# Mutating a minibinder against a DUF4326 protein

The surface this binder covers is made mostly of loops, where arginines and lysines lie among tyrosines, a phenylalanine and a short glycine-serine stretch. It belongs to a DUF4326 domain-containing protein from Bacteroides sp. The 78-residue minibinder meets it with its N-terminal loop, helix 1 and helix 3.

Target sequence: MVVNLRKSNYNIYIGRGSKWGNPFIIGRDGNREEVIRKYREYIMQSDLLNDLEELRGKVLGCFCKPKACHGDVLVELLKRK

Starting binder sequence: GELSDEEMEREVTRFMELVQREFLRRYPRELKSLSKSAALRLFLAFAERMADEHGERSLGIPRDVIAAQHENLFRRVN

Every structure and outcome here is a computer prediction, and none comes from an experiment. Each design is a mutation of the template, meaning the highest-ranking binder up to that point.

## Gln69 to Trp

What happens when Gln69, in helix 3, becomes tryptophan?

The design ranks far higher and becomes the template. Glutamine hydrogen-bonds to the backbone of target Arg16 and rests against target Gly17. Tryptophan does both and also lies against Arg16, so its broad ring probably helps by covering more of this loop. Elsewhere, binder Asp64 gains a hydrogen bond to target Tyr10, while binder Asn72 loses its bond to the Gly17 backbone.

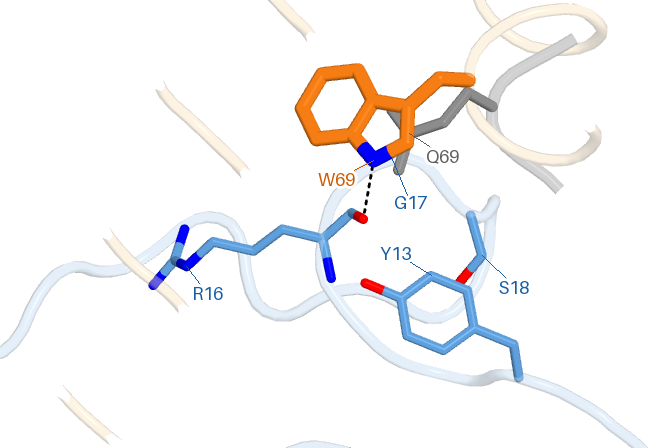
Gln69 to Trp, with the old side chain in gray, the new one in orange, and target Tyr13, Arg16, Gly17 and Ser18 in blue. Each close-up shows one of several predicted models, with close polar atoms joined by dashes; the text follows the consensus of the predictions, so the two can differ.

## Asp64 to Asn

How does the binder fare with asparagine for Asp64 in helix 3?

It ranks higher, and Asn64 joins Trp69 in the template. Both side chains touch and hydrogen-bond to target Tyr10, which suggests that this spot needs no charge. Binder Asn72 gains a bond to the target's Gly17 backbone and contact with its Ser18, and the backbone of binder Ser4 bonds to target Arg6. These shifts may contribute, although binder Glu9 loses its salt bridge with target Arg16.

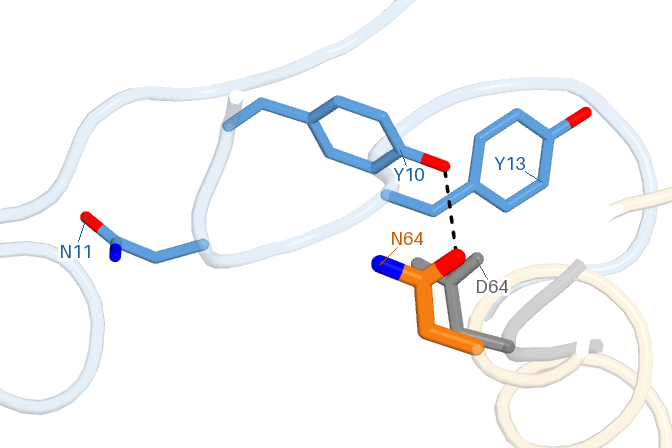
Asp64 to Asn, beside target Tyr10, Asn11 and Tyr13.

## Gly1 to Leu

Does it matter if Gly1, at the binder's N-terminus, becomes leucine?

Yes, the design ranks far lower, and glycine stays. Neither residue makes lasting contact with the target, so the contacts do not explain the drop.

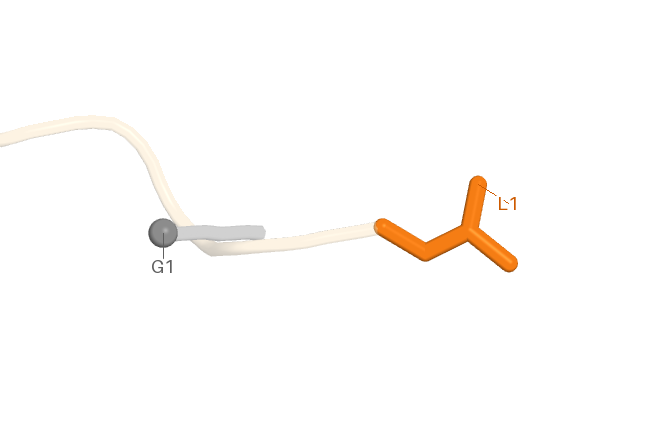
Gly1 to Leu, with the old binder overlaid on the new pose and no target residue near enough to draw.

## Asn72 to Val

What does valine do in place of Asn72 in helix 3?

It ranks far lower than the template. Valine still touches target Ser18 and Lys19, but it cannot make asparagine's hydrogen bond to the target's Gly17 backbone. Binder Trp69 also loses its hold on target Arg16, and binder Ala68 leaves target Tyr13, though binder Met16 reaches Gly17. The amide seems to help position helix 3 along the loop.

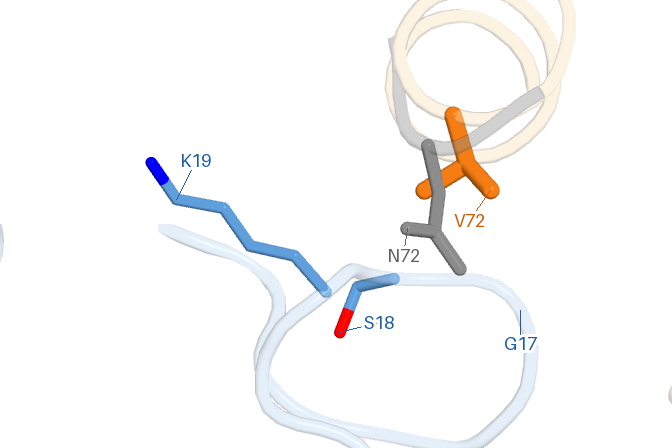
Asn72 to Val, facing target Gly17, Ser18 and Lys19.

## Glu9 to Gln

Where does the design rank when Glu9, in helix 1, becomes glutamine?

It ranks far lower, so Glu9 remains. Either side chain lies against target Phe63, but binder Trp69 no longer rests on target Arg16, and binder Met16 now touches target Gly17. Although Glu9 has no salt bridge in the template, its negative charge may suit this arginine-bearing part of the surface.

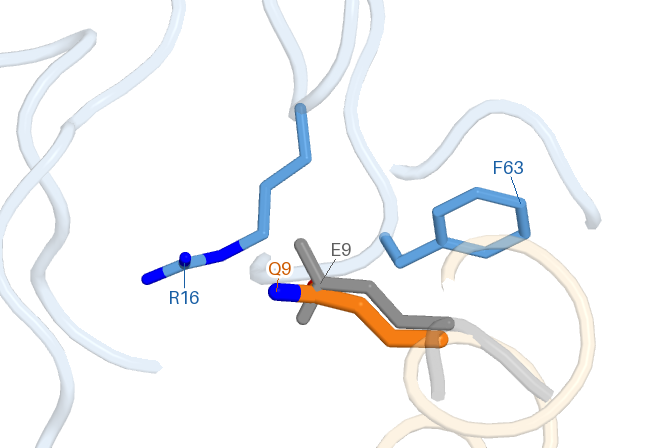
Glu9 to Gln, near target Arg16 and Phe63.

## Glu9 to Ile

And if Glu9 becomes isoleucine?

This design also ranks far lower. Contact with target Phe63 persists and nothing changes elsewhere, so the contacts give no clear cause. A polar and a hydrophobic replacement both fall short, which points to the lost charge as a plausible common reason.

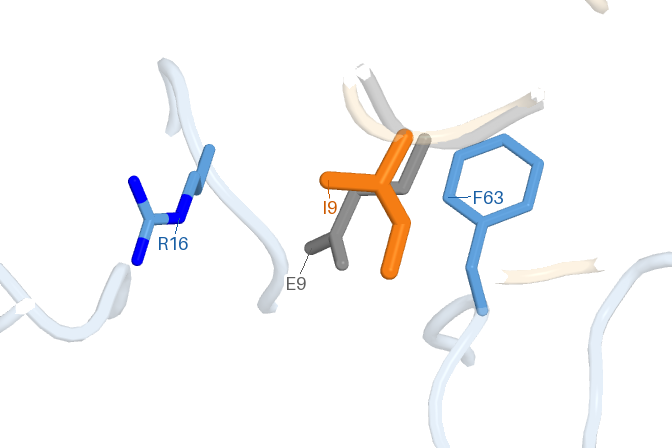
Glu9 to Ile, with target Arg16 and Phe63.

## Trp69 to Leu

How does leucine compare with Trp69 in helix 3?

Leucine ranks lower, and the template keeps tryptophan. The new side chain touches target Gly17 and Tyr13, but gives up both the packing against target Arg16 and the hydrogen bond to its backbone. A medium-sized hydrophobic group appears to replace only part of what the ring supplies.

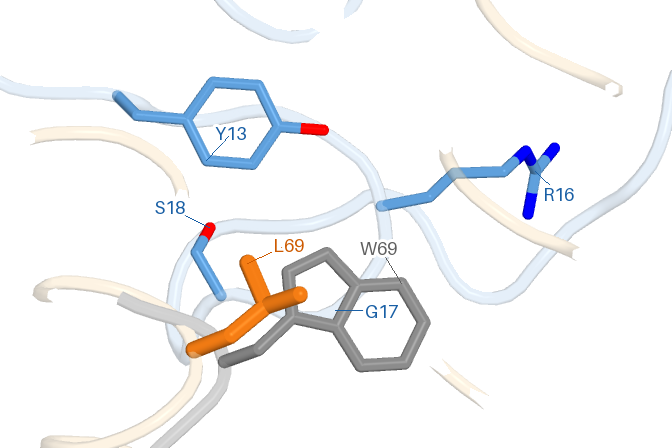
Trp69 to Leu, alongside target Tyr13, Arg16, Gly17 and Ser18.

## Ala68 to Lys

What follows from mutating Ala68, in helix 3, to lysine?

The result ranks far lower and is set aside. Lysine meets target Tyr13 and Ser18 just as alanine does, so the contacts alone do not account for it. A long, charged side chain may be hard to accommodate where a methyl group already reaches the target.

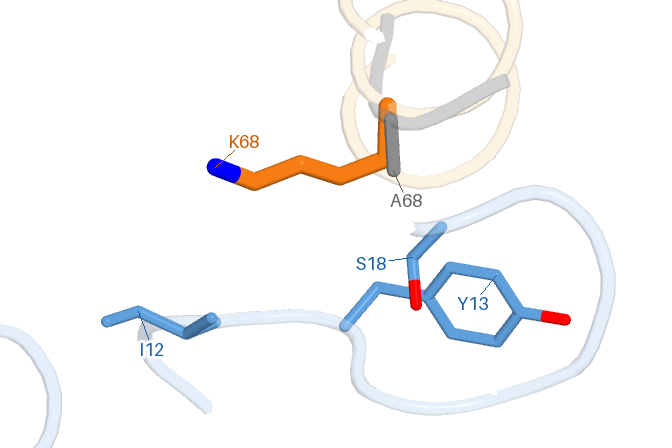
Ala68 to Lys, next to target Ile12, Tyr13 and Ser18.

## Val12 to Glu

How does the binder respond when Val12, in helix 1, becomes glutamate?

It ranks far lower. Valine sits against target Phe63, whereas the glutamate design cannot be placed on the target with any certainty, leaving no reliable new contacts to compare. A likely reason is the cost of drawing a charged group out of water and against an aromatic ring.

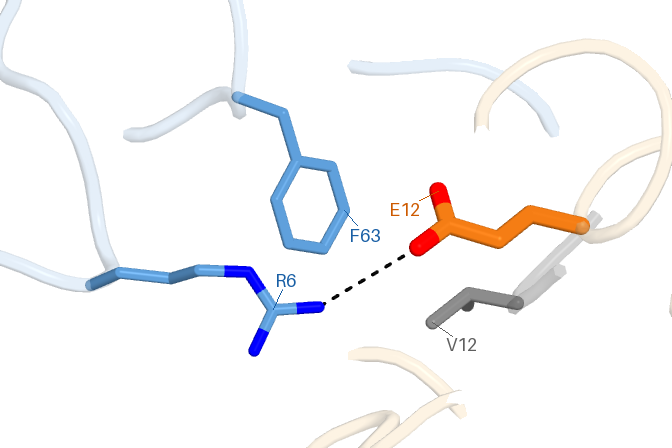
Val12 to Glu, with target Arg6 and Phe63.

## Met8 to Glu

What is the effect of glutamate in place of Met8 in helix 1?

The mutation ranks far lower. Methionine lies against target Arg6 and Phe63, while glutamate keeps Phe63 and forms a salt bridge with Arg6. However, the backbones of binder Leu3 and Ser4 lose their bonds to Arg6, and binder Asp5 loses its bond to target Asn4. Arg6 now bonds to the backbone of binder Leu59, and binder Met16 meets target Arg16 and Gly17. The new salt bridge apparently does not repay this rearrangement.

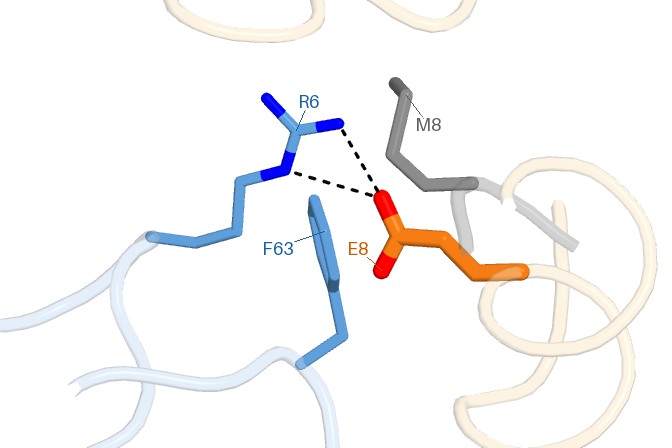
Met8 to Glu, beside target Arg6 and Phe63.

## Ala68 to Val

Where does valine in place of Ala68 leave the design?

It ranks far lower, and alanine stays in helix 3. Valine keeps the contacts with target Tyr13 and Ser18, but binder Asn72 leaves Ser18, and binder Leu3 and Ser4 lose their backbone bonds to target Arg6. Binder Asp5 newly touches target Phe63, and binder Glu9 bonds to the target's Arg16 backbone. Together with the lysine result, this suggests that extra bulk here unsettles the fit.

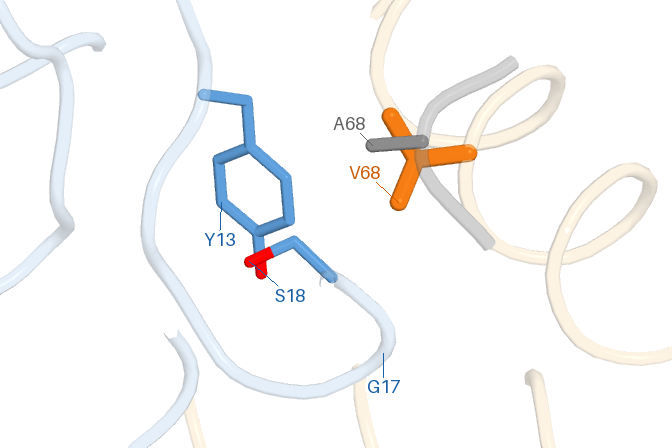
Ala68 to Val, near target Tyr13, Gly17 and Ser18.

## Leu3 to Arg

What happens if Leu3, in the N-terminal loop, becomes arginine?

The design ranks far lower than the template. The hydrogen bond to target Arg6 survives, since it comes from the binder's backbone. Farther off, binder Trp69 stops lying against target Arg16, and binder Met16 touches target Gly17, so the effect may be indirect.

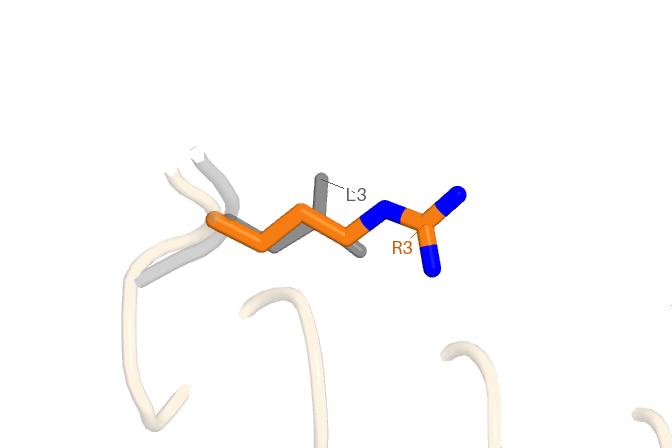
Leu3 to Arg, with no target residue close enough to show.

## Leu3 to Tyr

How about tyrosine in place of Leu3?

Tyrosine ranks far lower too, and leucine is retained. The backbone bond to target Arg6 again holds, and binder Trp69 and Met16 change contacts as they do with arginine. Binder Ala68 also leaves target Ser18. With both replacements disturbing distant contacts, leucine may help set how the binder sits.

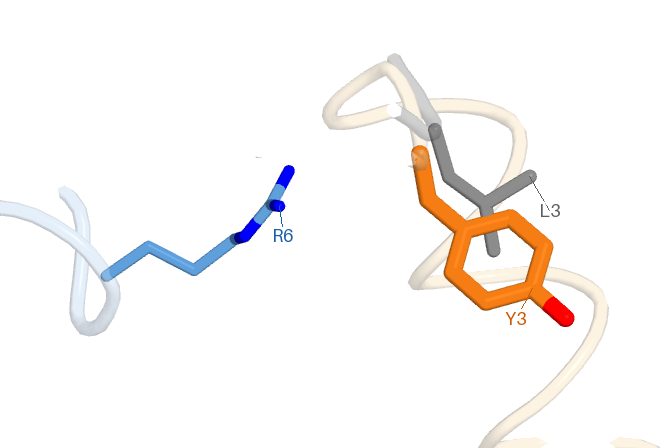
Leu3 to Tyr, beside target Arg6.

## Asp5 to Phe

What comes of changing Asp5, in helix 1, to phenylalanine?

This binder ranks far lower. Aspartate hydrogen-bonds to target Asn4 and forms a salt bridge with target Arg6. Phenylalanine can do neither and lies instead against target Lys7, Lys65 and Pro66. Binder Leu3 and Ser4 lose their bonds to Arg6, and binder Glu9 leaves target Phe63. New contacts from binder Glu6, Met16 and Pro62 seem a poor substitute for that polar network.

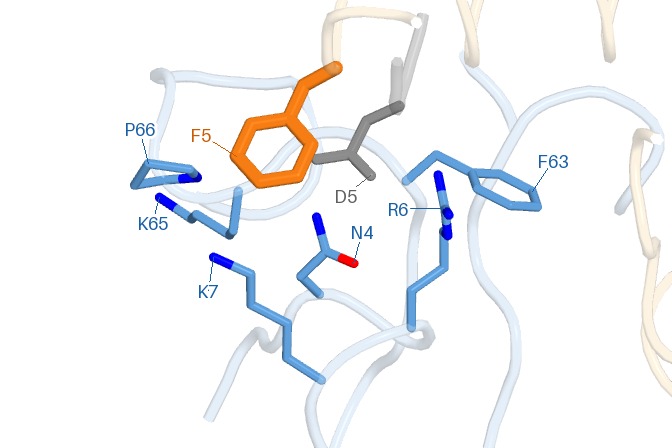
Asp5 to Phe, among target Asn4, Arg6, Lys7, Phe63, Lys65 and Pro66.

## Thr13 to Tyr

Does the ranking move when Thr13, in helix 1, becomes tyrosine?

It stays about level, and the template keeps threonine. Threonine only grazes target Arg16, while tyrosine rests against it more fully. The position seems to have room for a ring but to gain little from the added contact.

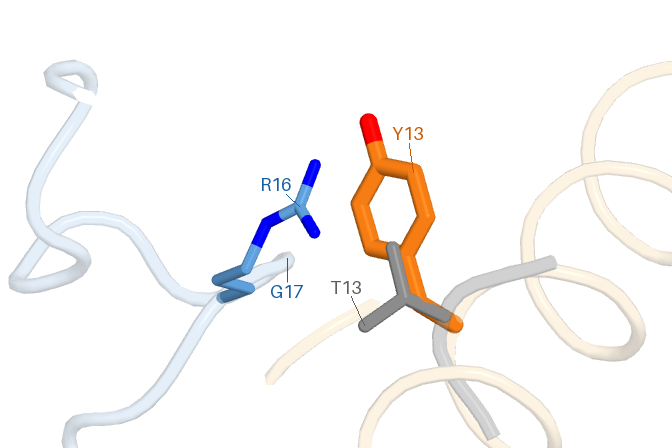
Binder Thr13 to Tyr, near target Arg16 and Gly17.

## Trp69 to Ala

How does the design fare with alanine for Trp69 in helix 3?

It ranks far lower. Alanine merely brushes target Gly17, and both the packing and the hydrogen bond with target Arg16 disappear, although binder Thr13 now leans on that arginine. The order of tryptophan, then leucine, then alanine suggests that broad coverage of this loop matters.

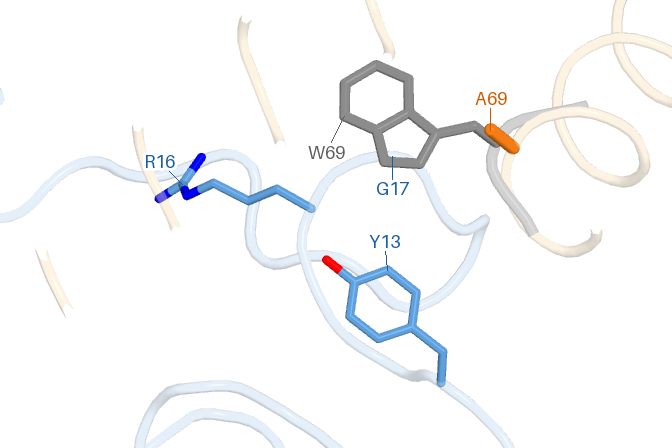
Trp69 to Ala, facing target Tyr13, Arg16 and Gly17.

## Glu6 to Leu

What does leucine do in place of Glu6 in helix 1?

Leucine ranks far lower and is not kept. Glutamate forms salt bridges with target Arg32 and Lys67, while leucine finds no stable partner. Losing the charge pairing is the likely cause.

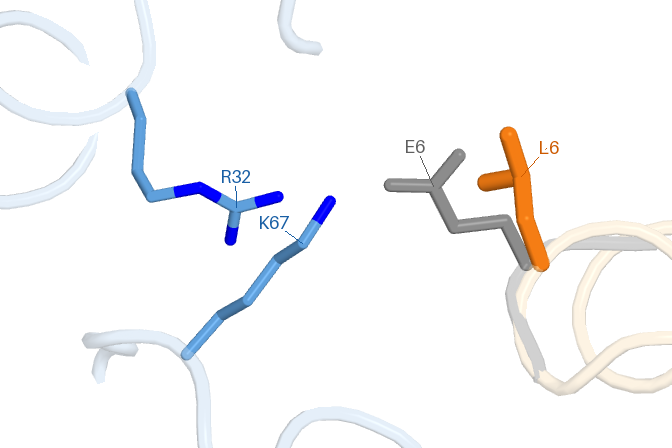
Glu6 to Leu, with target Arg32 and Lys67.

## Asp5 to Trp

Where does the binder rank when Asp5, in helix 1, becomes tryptophan?

It ranks far lower. Aspartate bonds to target Asn4 and Arg6, but with tryptophan the prediction settles on no trustworthy placement. As with phenylalanine, a large aromatic group appears unable to stand in for the small acid.

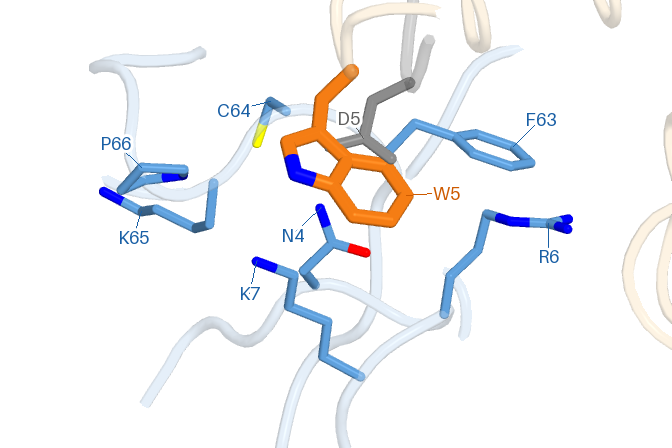
Asp5 to Trp, amid target residues including Asn4, Arg6, Phe63 and Lys65.

## What this target wants from a binder

The best design carries Gln69 to Trp and Asp64 to Asn. It ranks far higher than the starting binder, and its interface is predicted with confidence.

Final binder sequence: GELSDEEMEREVTRFMELVQREFLRRYPRELKSLSKSAALRLFLAFAERMADEHGERSLGIPRNVIAAWHENLFRRVN

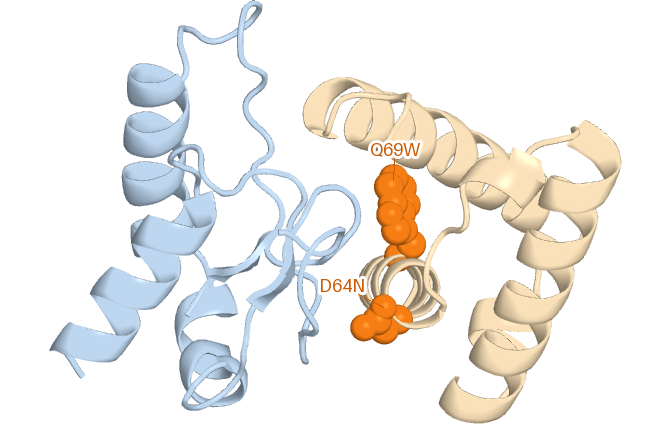
The whole final complex, with the target in pale blue, the binder in pale orange, and the changed side chains Asn64 and Trp69 as orange spheres.

On helix 3, the predictions favor a close fit to the target's loop from Arg16 to Lys19. Binder position 69 does best with tryptophan, which both covers the loop and hydrogen-bonds to its backbone. Asparagine is preferred at 72, where it bonds to the same loop, and at 64, where the neutral amide outranks aspartate beside target Tyr10. Position 68 favors a small alanine. Binder Val65 and Arg75 touch target Tyr13 and Lys19 respectively, but their preferences are untested.

On helix 1, the predictions favor acids facing the target's basic residues and hydrophobic side chains against its Phe63. Binder Asp5 pairs with target Asn4 and Arg6, binder Glu6 pairs with target Arg32 and Lys67, and binder Glu9 outranks both neutral replacements. Binder Met8 and Val12 supply the hydrophobic contact, while position 13 accepts threonine or tyrosine.

The predictions disfavor removing those acids, placing glutamate at binder position 8 or 12, enlarging 68, shrinking 69 or giving up the amide at 72. They also favor keeping binder Gly1 and Leu3, which shows that a residue can matter even when it has no evident side-chain contact with the target.